# Nanobody variants against a helical face of a UPF0033 protein

A surface that mixes aliphatic and aromatic side chains with long, charged ones poses a chemical problem: a binder must cover the nonpolar groups without stranding nearby charges away from water or a partner. The target here, a UPF0033 domain-containing protein from Sulfolobaceae, presented such a surface on its helices. All structures and outcomes below came from computation and remain plausible predictions, untested by experiment.

Target sequence: MKVIKTNEVCPVVILKVMREWRTVSGEEELMVRTPWEAVTQELEKWCNETGNQYLGYTKENGEFVIRLKLRR

Starting nanobody, numbered sequentially along its chain: EVQLVESGGGVVQPGRSLRLSCAASGFRLILYIMHWVRQAPGKGLEWIGNILTRWLIYYNPSLKSLVTISRDDSTNTLYLQMNSLRAEDTAIYYCAKEDSFSLDIGNLDYIDYWGKGTLVTVSS

Predicted structure:
Amino acid sequence: MKVIKTNEVCPVVILKVMREWRTVSGEEELMVRTPWEAVTQELEKWCNETGNQYLGYTKENGEFVIRLKLRR
Amino acid sequence: EVQLVESGGGVVQPGRSLRLSCAASGFRLILYIMHWVRQAPGKGLEWIGNILTRWLIYYNPSLKSLVTISRDDSTNTLYLQMNSLRAEDTAIYYCAKEDSFSLDIGNLDYIDYWGKGTLVTVSS
Repeated sequence: MKVIKTNEVCPVVILKVMREWRTVSGEEELMVRTPWEAVTQELEKWCNETGNQYLGYTKENGEFVIRLKLRR
Repeated sequence: EVQLVESGGGVVQPGRSLRLSCAASGFRLILYIMHWVRQAPGKGLEWIGNILTRWLIYYNPSLKSLVTISRDDSTNTLYLQMNSLRAEDTAIYYCAKEDSFSLDIGNLDYIDYWGKGTLVTVSS
């Protein structure tokens, strides 16, 4: 499982997730750690658009820990 | 093999609207940043805009009120809607694929693949 830890704004986070998606050769779980609640919403929208699976998030020490399942 | 085939160009009268299509094959549009770029006769390339997601779309500020970029993922087709066309909009219009994930908006150096272009002539 790969982990993206970033304090960047939503467009940058989306691009980083898209970059990881291009490397998937089947199914892969991805974790995104971010201080920004808005990223949780944007990644859910992105998963709905792309057919990837949004697994939800937890909050740990002021971070949102988001889990996705990427499929190609 | 990657292919980008633009269509929908032709001769239109000033003030009219036109929608260009870009059919992509060999890759899924949703995996890449896609661009529209145009080149008027005797001029350099002019970036029109790009699309990252259905809601993250960036435009050249000078053209923003005149154009709309959209994408149909089920047909793997990119669109450019142009409104209120003028003679200065006469150009070859290209769709283009960016493999690198740059947020250097409007920088054509990151484009890796270009379509063959479709000619739009705005003439009375």

## The CDR2 and CDR3 contacts

The design combining R54G and F101L ranked better than the start and became the running best. Binder Gly54 gave up arginine's packing against target Glu49 but kept the backbone hydrogen bond. Binder Leu101 covered target Leu15, Met18, Arg19 and Arg22, as phenylalanine had, and added a backbone hydrogen bond to Arg19. Elsewhere, binder Thr53 met target Ile14, and binder Leu31 exchanged packing against target Arg22 for a backbone hydrogen bond. Neither edit could be credited alone.

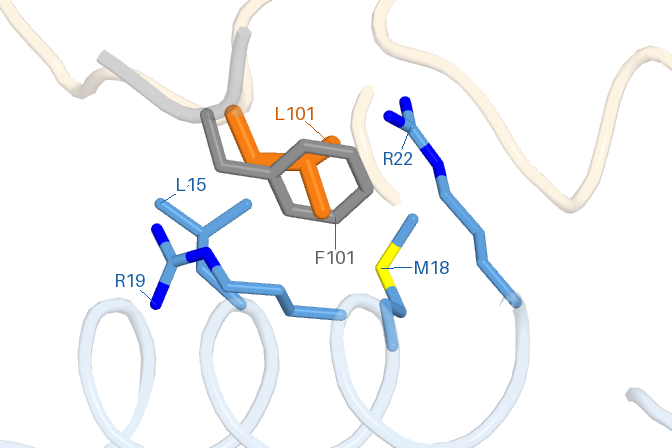
F101L beside target Leu15, Met18, Arg19 and Arg22, with the old side chain gray, the new one orange and target residues blue. These views use one predicted model apiece and draw its polar contacts as dashes; the discussion ignores those that don't recur across predictions.

With G54S, predicted binding was stronger than for the running best, and the edit was kept. Serine preserved the backbone hydrogen bond to target Glu49 and added one through its hydroxyl. A small donor probably suited this acidic neighbor, to which glycine could offer no side chain.

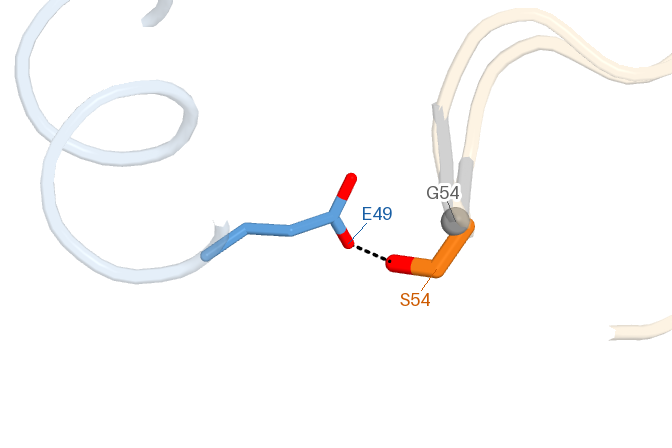
G54S beside target Glu49.

L52I scored above the running best and was carried forward. Leucine had rested against target Leu15, whereas isoleucine reached Met18 as well. Binder Leu31 and Leu56 also gained packing against target Arg22 and Ile14, respectively. Because the two side chains are isomers, shape probably mattered more than hydrophobicity.

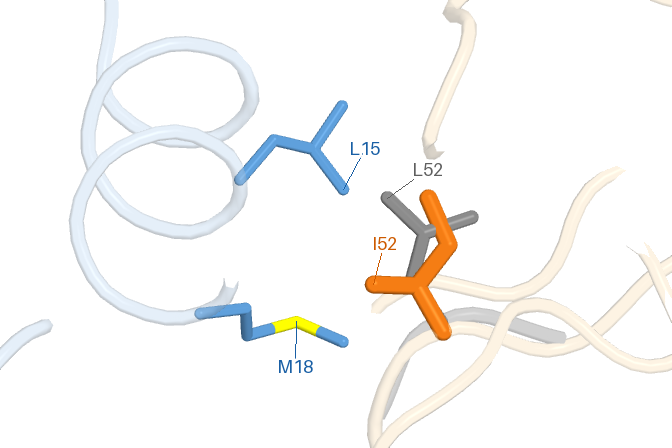
L52I with target Leu15 and Met18.

L103R was predicted to bind worse than the running best and was dropped. Leucine had covered target Pro11, Val12 and Leu15. Arginine retained only Val12 from this patch while forming a salt bridge with target Glu8. The ion pair apparently did not repay the lost nonpolar contact.

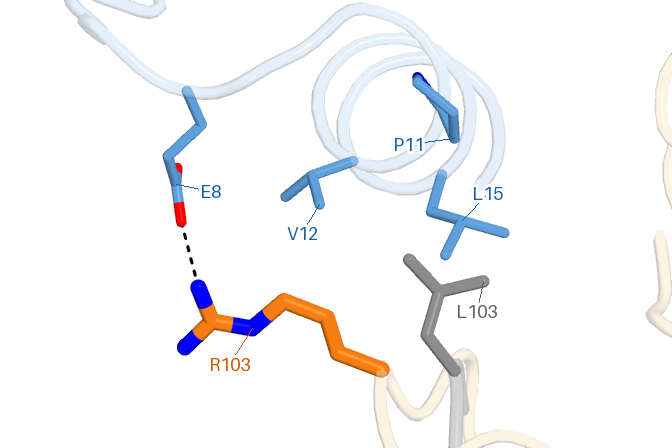
L103R with target Glu8, Pro11, Val12 and Leu15.

L101D ranked about level with the running best, which kept leucine. Aspartate still touched target Leu15 but replaced the packing against Met18, Arg19 and Arg22 with salt bridges to both arginines. The backbone hydrogen bond to target Arg19 disappeared, as did that between binder Asp99 and target Arg22. Charge pairing seemed roughly to offset these losses.

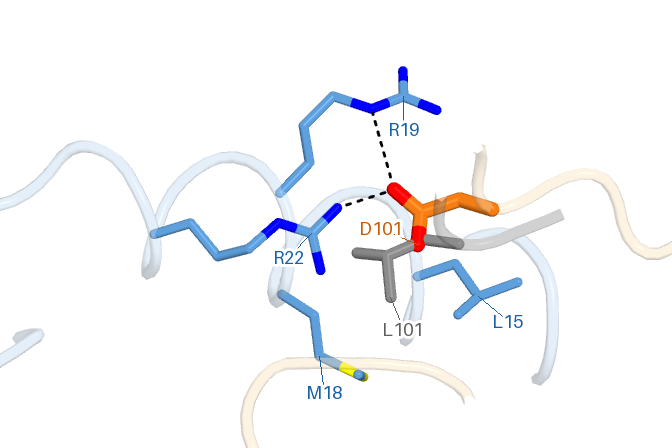
L101D among target Leu15, Met18, Arg19 and Arg22.

## CDR2 and the neighboring CDR1

T53L scored below the running best and was set aside. Threonine had only grazed target Ile14, Trp46 and Glu49, and leucine pressed against them all. Binder Ile30 gained contact with target Glu49, but binder Leu56 lost target Ile14. The larger side chain may have disturbed the loop's fit, although the contacts gave no clear explanation.

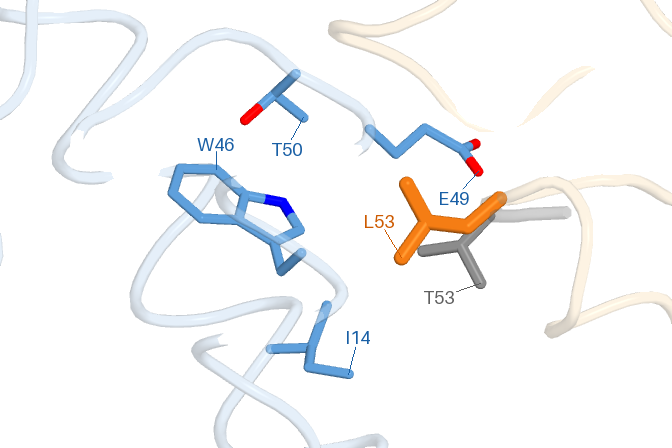
T53L with target Ile14, Trp46, Glu49 and Thr50.

L56I left predicted binding about unchanged, so the running best stood. Leucine had touched target Pro11 and Ile14, while isoleucine reached only Pro11. This particular contact with Ile14 therefore appeared dispensable.

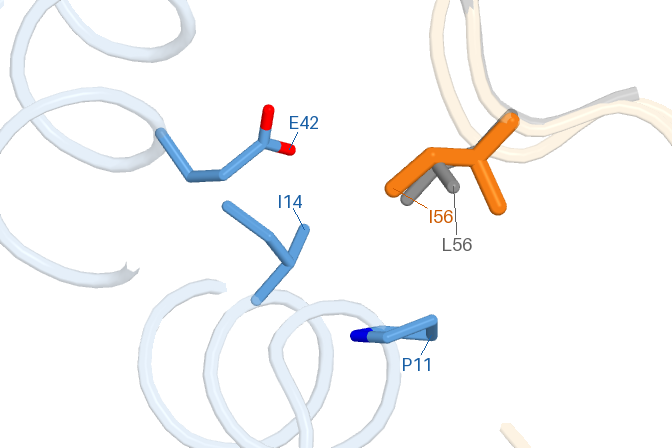
L56I near target Pro11, Ile14 and Glu42.

Together, Y32E and L56A ranked far worse than the running best, and neither was retained. Binder Tyr32 had lain against target Arg22, and binder Leu56 against target Pro11 and Ile14. The edited nanobody could not be placed reliably on the target, so its contacts were unknown. Removing nonpolar surface from both loops was a plausible cause, but the edits' effects could not be separated.

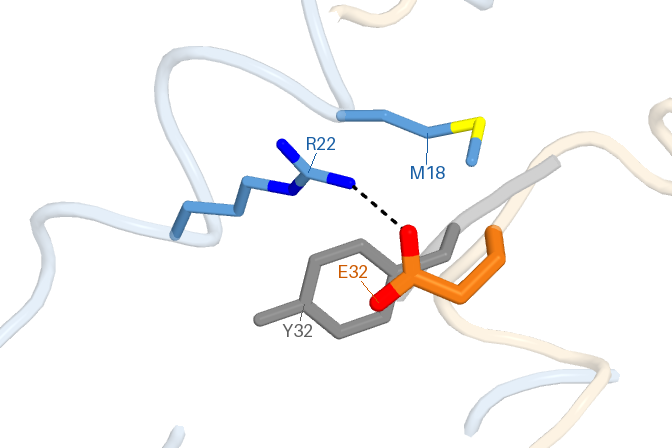
Y32E with target Met18 and Arg22.

S54R, which restored the starting residue, was predicted to bind worse than the running best, and serine stayed. Arginine kept the backbone hydrogen bond to target Glu49 but replaced the hydroxyl's hydrogen bond with packing. Despite the opposite charges, no salt bridge appeared, suggesting that a well-placed donor mattered more here than a positive charge.

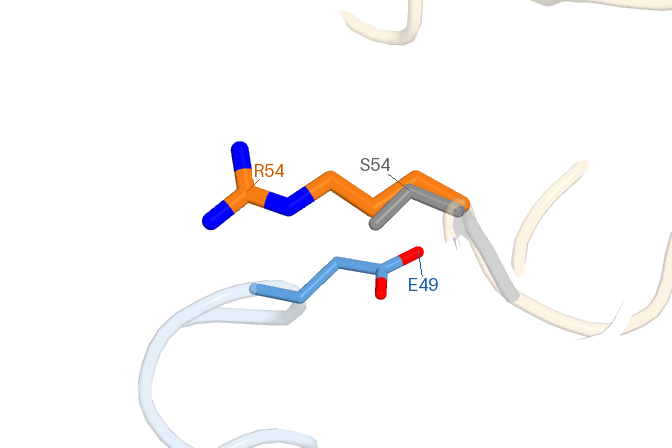
S54R beside target Glu49.

## Around the target's Trp21 and its aliphatic patch

L31M ranked better than the running best and took its place. Methionine lay against target Trp21, Arg22 and Arg72, as leucine had, but lacked the backbone hydrogen bond to Arg22. The contacts alone did not explain the gain. A longer, flexible thioether side chain may have conformed better to the indole ring and the arginine stems.

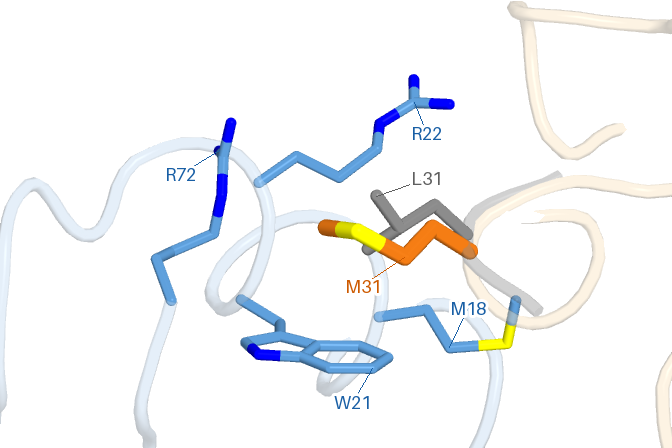
L31M with target Met18, Trp21, Arg22 and Arg72.

L56I, now in the design carrying Met31, scored about the same as the running best and was not adopted. Isoleucine again held target Pro11 and lost Ile14, consistent with some tolerance for aliphatic shape at this position.

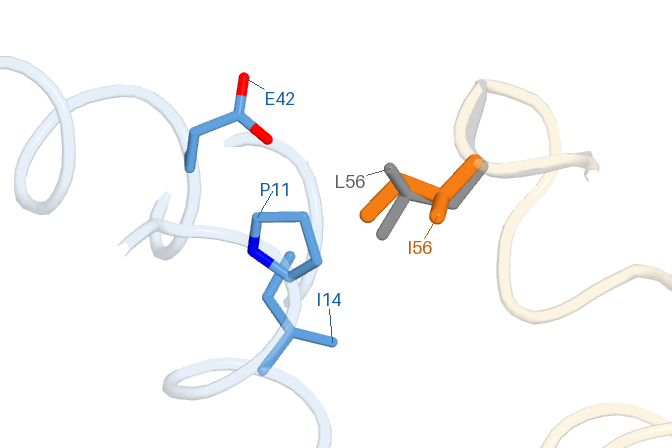
L56I alongside target Pro11, Ile14 and Glu42.

With I52Y, predicted binding was far weaker, and the running best kept isoleucine. Tyrosine maintained contact with target Leu15 but not Met18, and binder Trp55 no longer packed against target Glu42. A bulky ring with a polar tip probably fitted poorly in a space that had accommodated leucine and isoleucine.

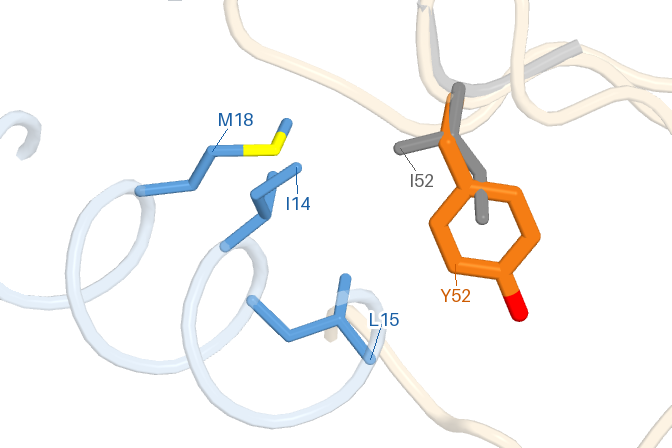
I52Y with target Ile14, Leu15 and Met18.

## Around the target's arginines

D99E ranked on a par with the running best and was not carried forward. Both acidic residues made a backbone hydrogen bond to target Arg22, an interaction apparently indifferent to the extra methylene group.

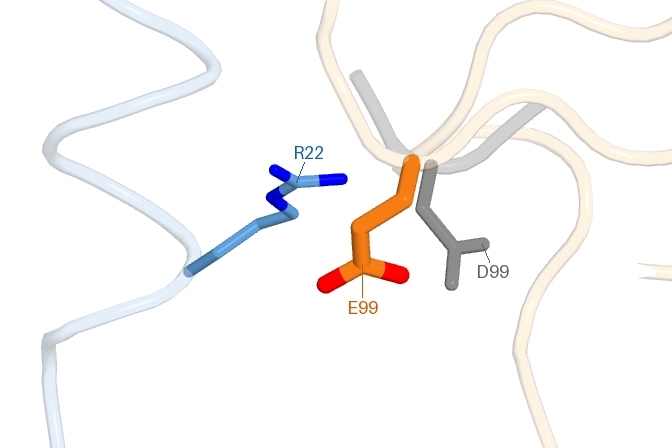
D99E beside target Arg22.

S100D was predicted to bind about as well as the running best, which remained in place. Serine and aspartate each lay at the fringe of target Arg19. The added charge formed no salt bridge, probably because it sat too far away.

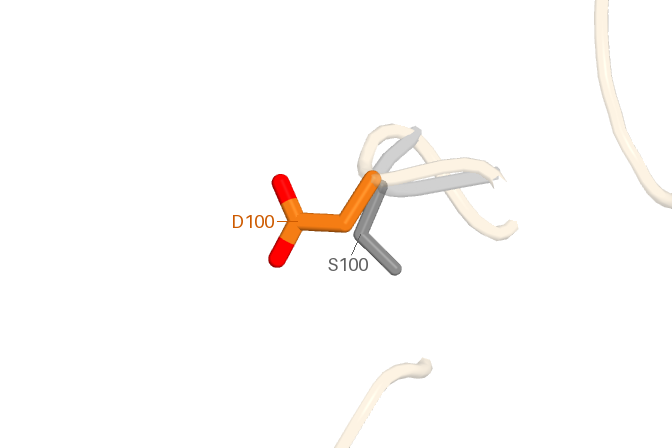
S100D, with no target residue close enough to be drawn.

M31V scored below the running best and was discarded. Valine still met target Trp21 and Arg22 but lost Arg72, and binder Trp55 lost its packing against target Glu42. Shorter reach was a likely cause, though contact with Arg72 could not explain methionine's advantage over leucine, which had touched it too.

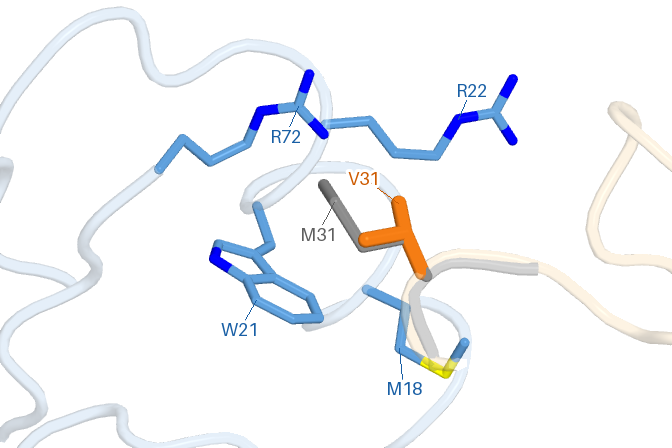
M31V with target Met18, Trp21, Arg22 and Arg72.

## Across the target's helices

The pair S54D and L101N ranked worse than the running best and was not kept. Binder Asp54 retained the backbone hydrogen bond and packed against target Glu49, but placed a negative charge beside it where serine had offered a donor. Binder Asn101 touched target Leu15 and hydrogen-bonded to its backbone and to target Arg22, giving up leucine's packing against Met18, Arg19 and Arg22 and its bond to Arg19.

Elsewhere, binder Arg28 gained a hydrogen bond to the backbone of target Thr50, binder Thr53 met target Ile14, and binder Asp73 no longer lay close to target Glu49. Repulsion at position 54 or reduced packing at 101 could have outweighed these changes, but neither edit was tried alone.

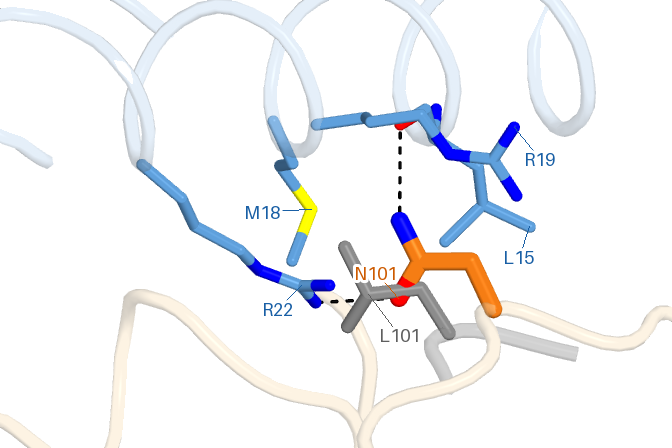
L101N among target Leu15, Met18, Arg19 and Arg22.

I52P with Y58F was predicted to bind far worse than the running best, and both edits were dropped. Binder Pro52 scarcely reached target Leu15 and Met18, which isoleucine had covered. Binder Phe58 settled against target Pro11, which tyrosine had only brushed. Lost packing and proline's backbone constraint offered a likely explanation, although a contribution from Y58F could not be excluded.

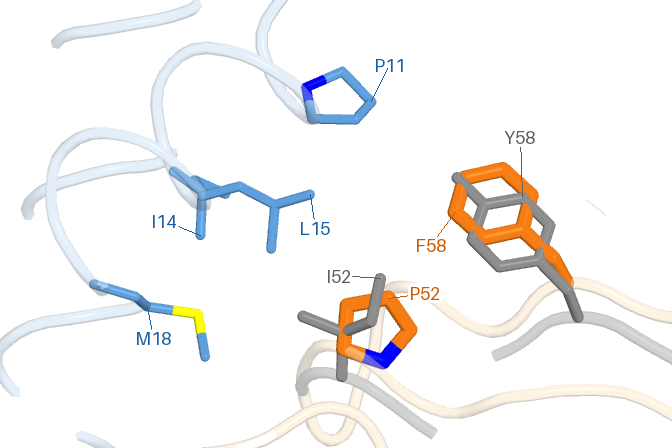
I52P and Y58F with target Pro11, Ile14, Leu15 and Met18.

## The whole interface

The best design overall carried L31M, L52I, R54S and F101L. It ranked far better than the start, and its interface was predicted with confidence.

Final sequence: EVQLVESGGGVVQPGRSLRLSCAASGFRLIMYIMHWVRQAPGKGLEWIGNIITSWLIYYNPSLKSLVTISRDDSTNTLYLQMNSLRAEDTAIYYCAKEDSLSLDIGNLDYIDYWGKGTLVTVSS

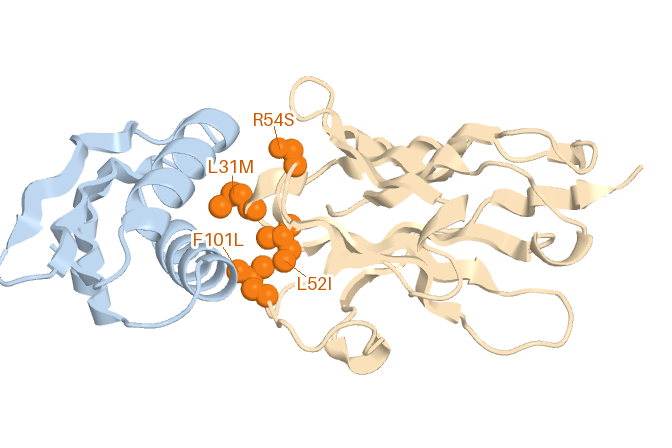
The final complex, with the target pale blue, the binder pale orange and side chains that differ from the start as orange spheres.

Several unedited binder residues framed the modelled interface, though their importance was not tested. Ile30 spanned target Trp21, Glu49 and Thr50, Ile33 met target Leu15, Trp55 lay against target Glu42, Lys45, Trp46 and Glu49, and framework Arg71 formed a salt bridge with target Glu49.

Within that frame, the predictions favored methionine at binder position 31 against target Trp21, Arg22 and Arg72, isoleucine at 52 against target Leu15 and Met18, and a small hydrogen-bond donor at 54 facing target Glu49. They also favored leucine over arginine at 103, on the target's aliphatic patch. Binder position 101 accepted leucine or aspartate, 56 accepted leucine or isoleucine, and the edits at 99 and 100 made little difference. The predictions argued against valine at 31, tyrosine at 52, leucine at 53 and arginine at 54, and against the pairs Y32E with L56A, S54D with L101N, and I52P with Y58F. Overall, they favored closely fitted nonpolar side chains and a well-placed hydroxyl over added charge.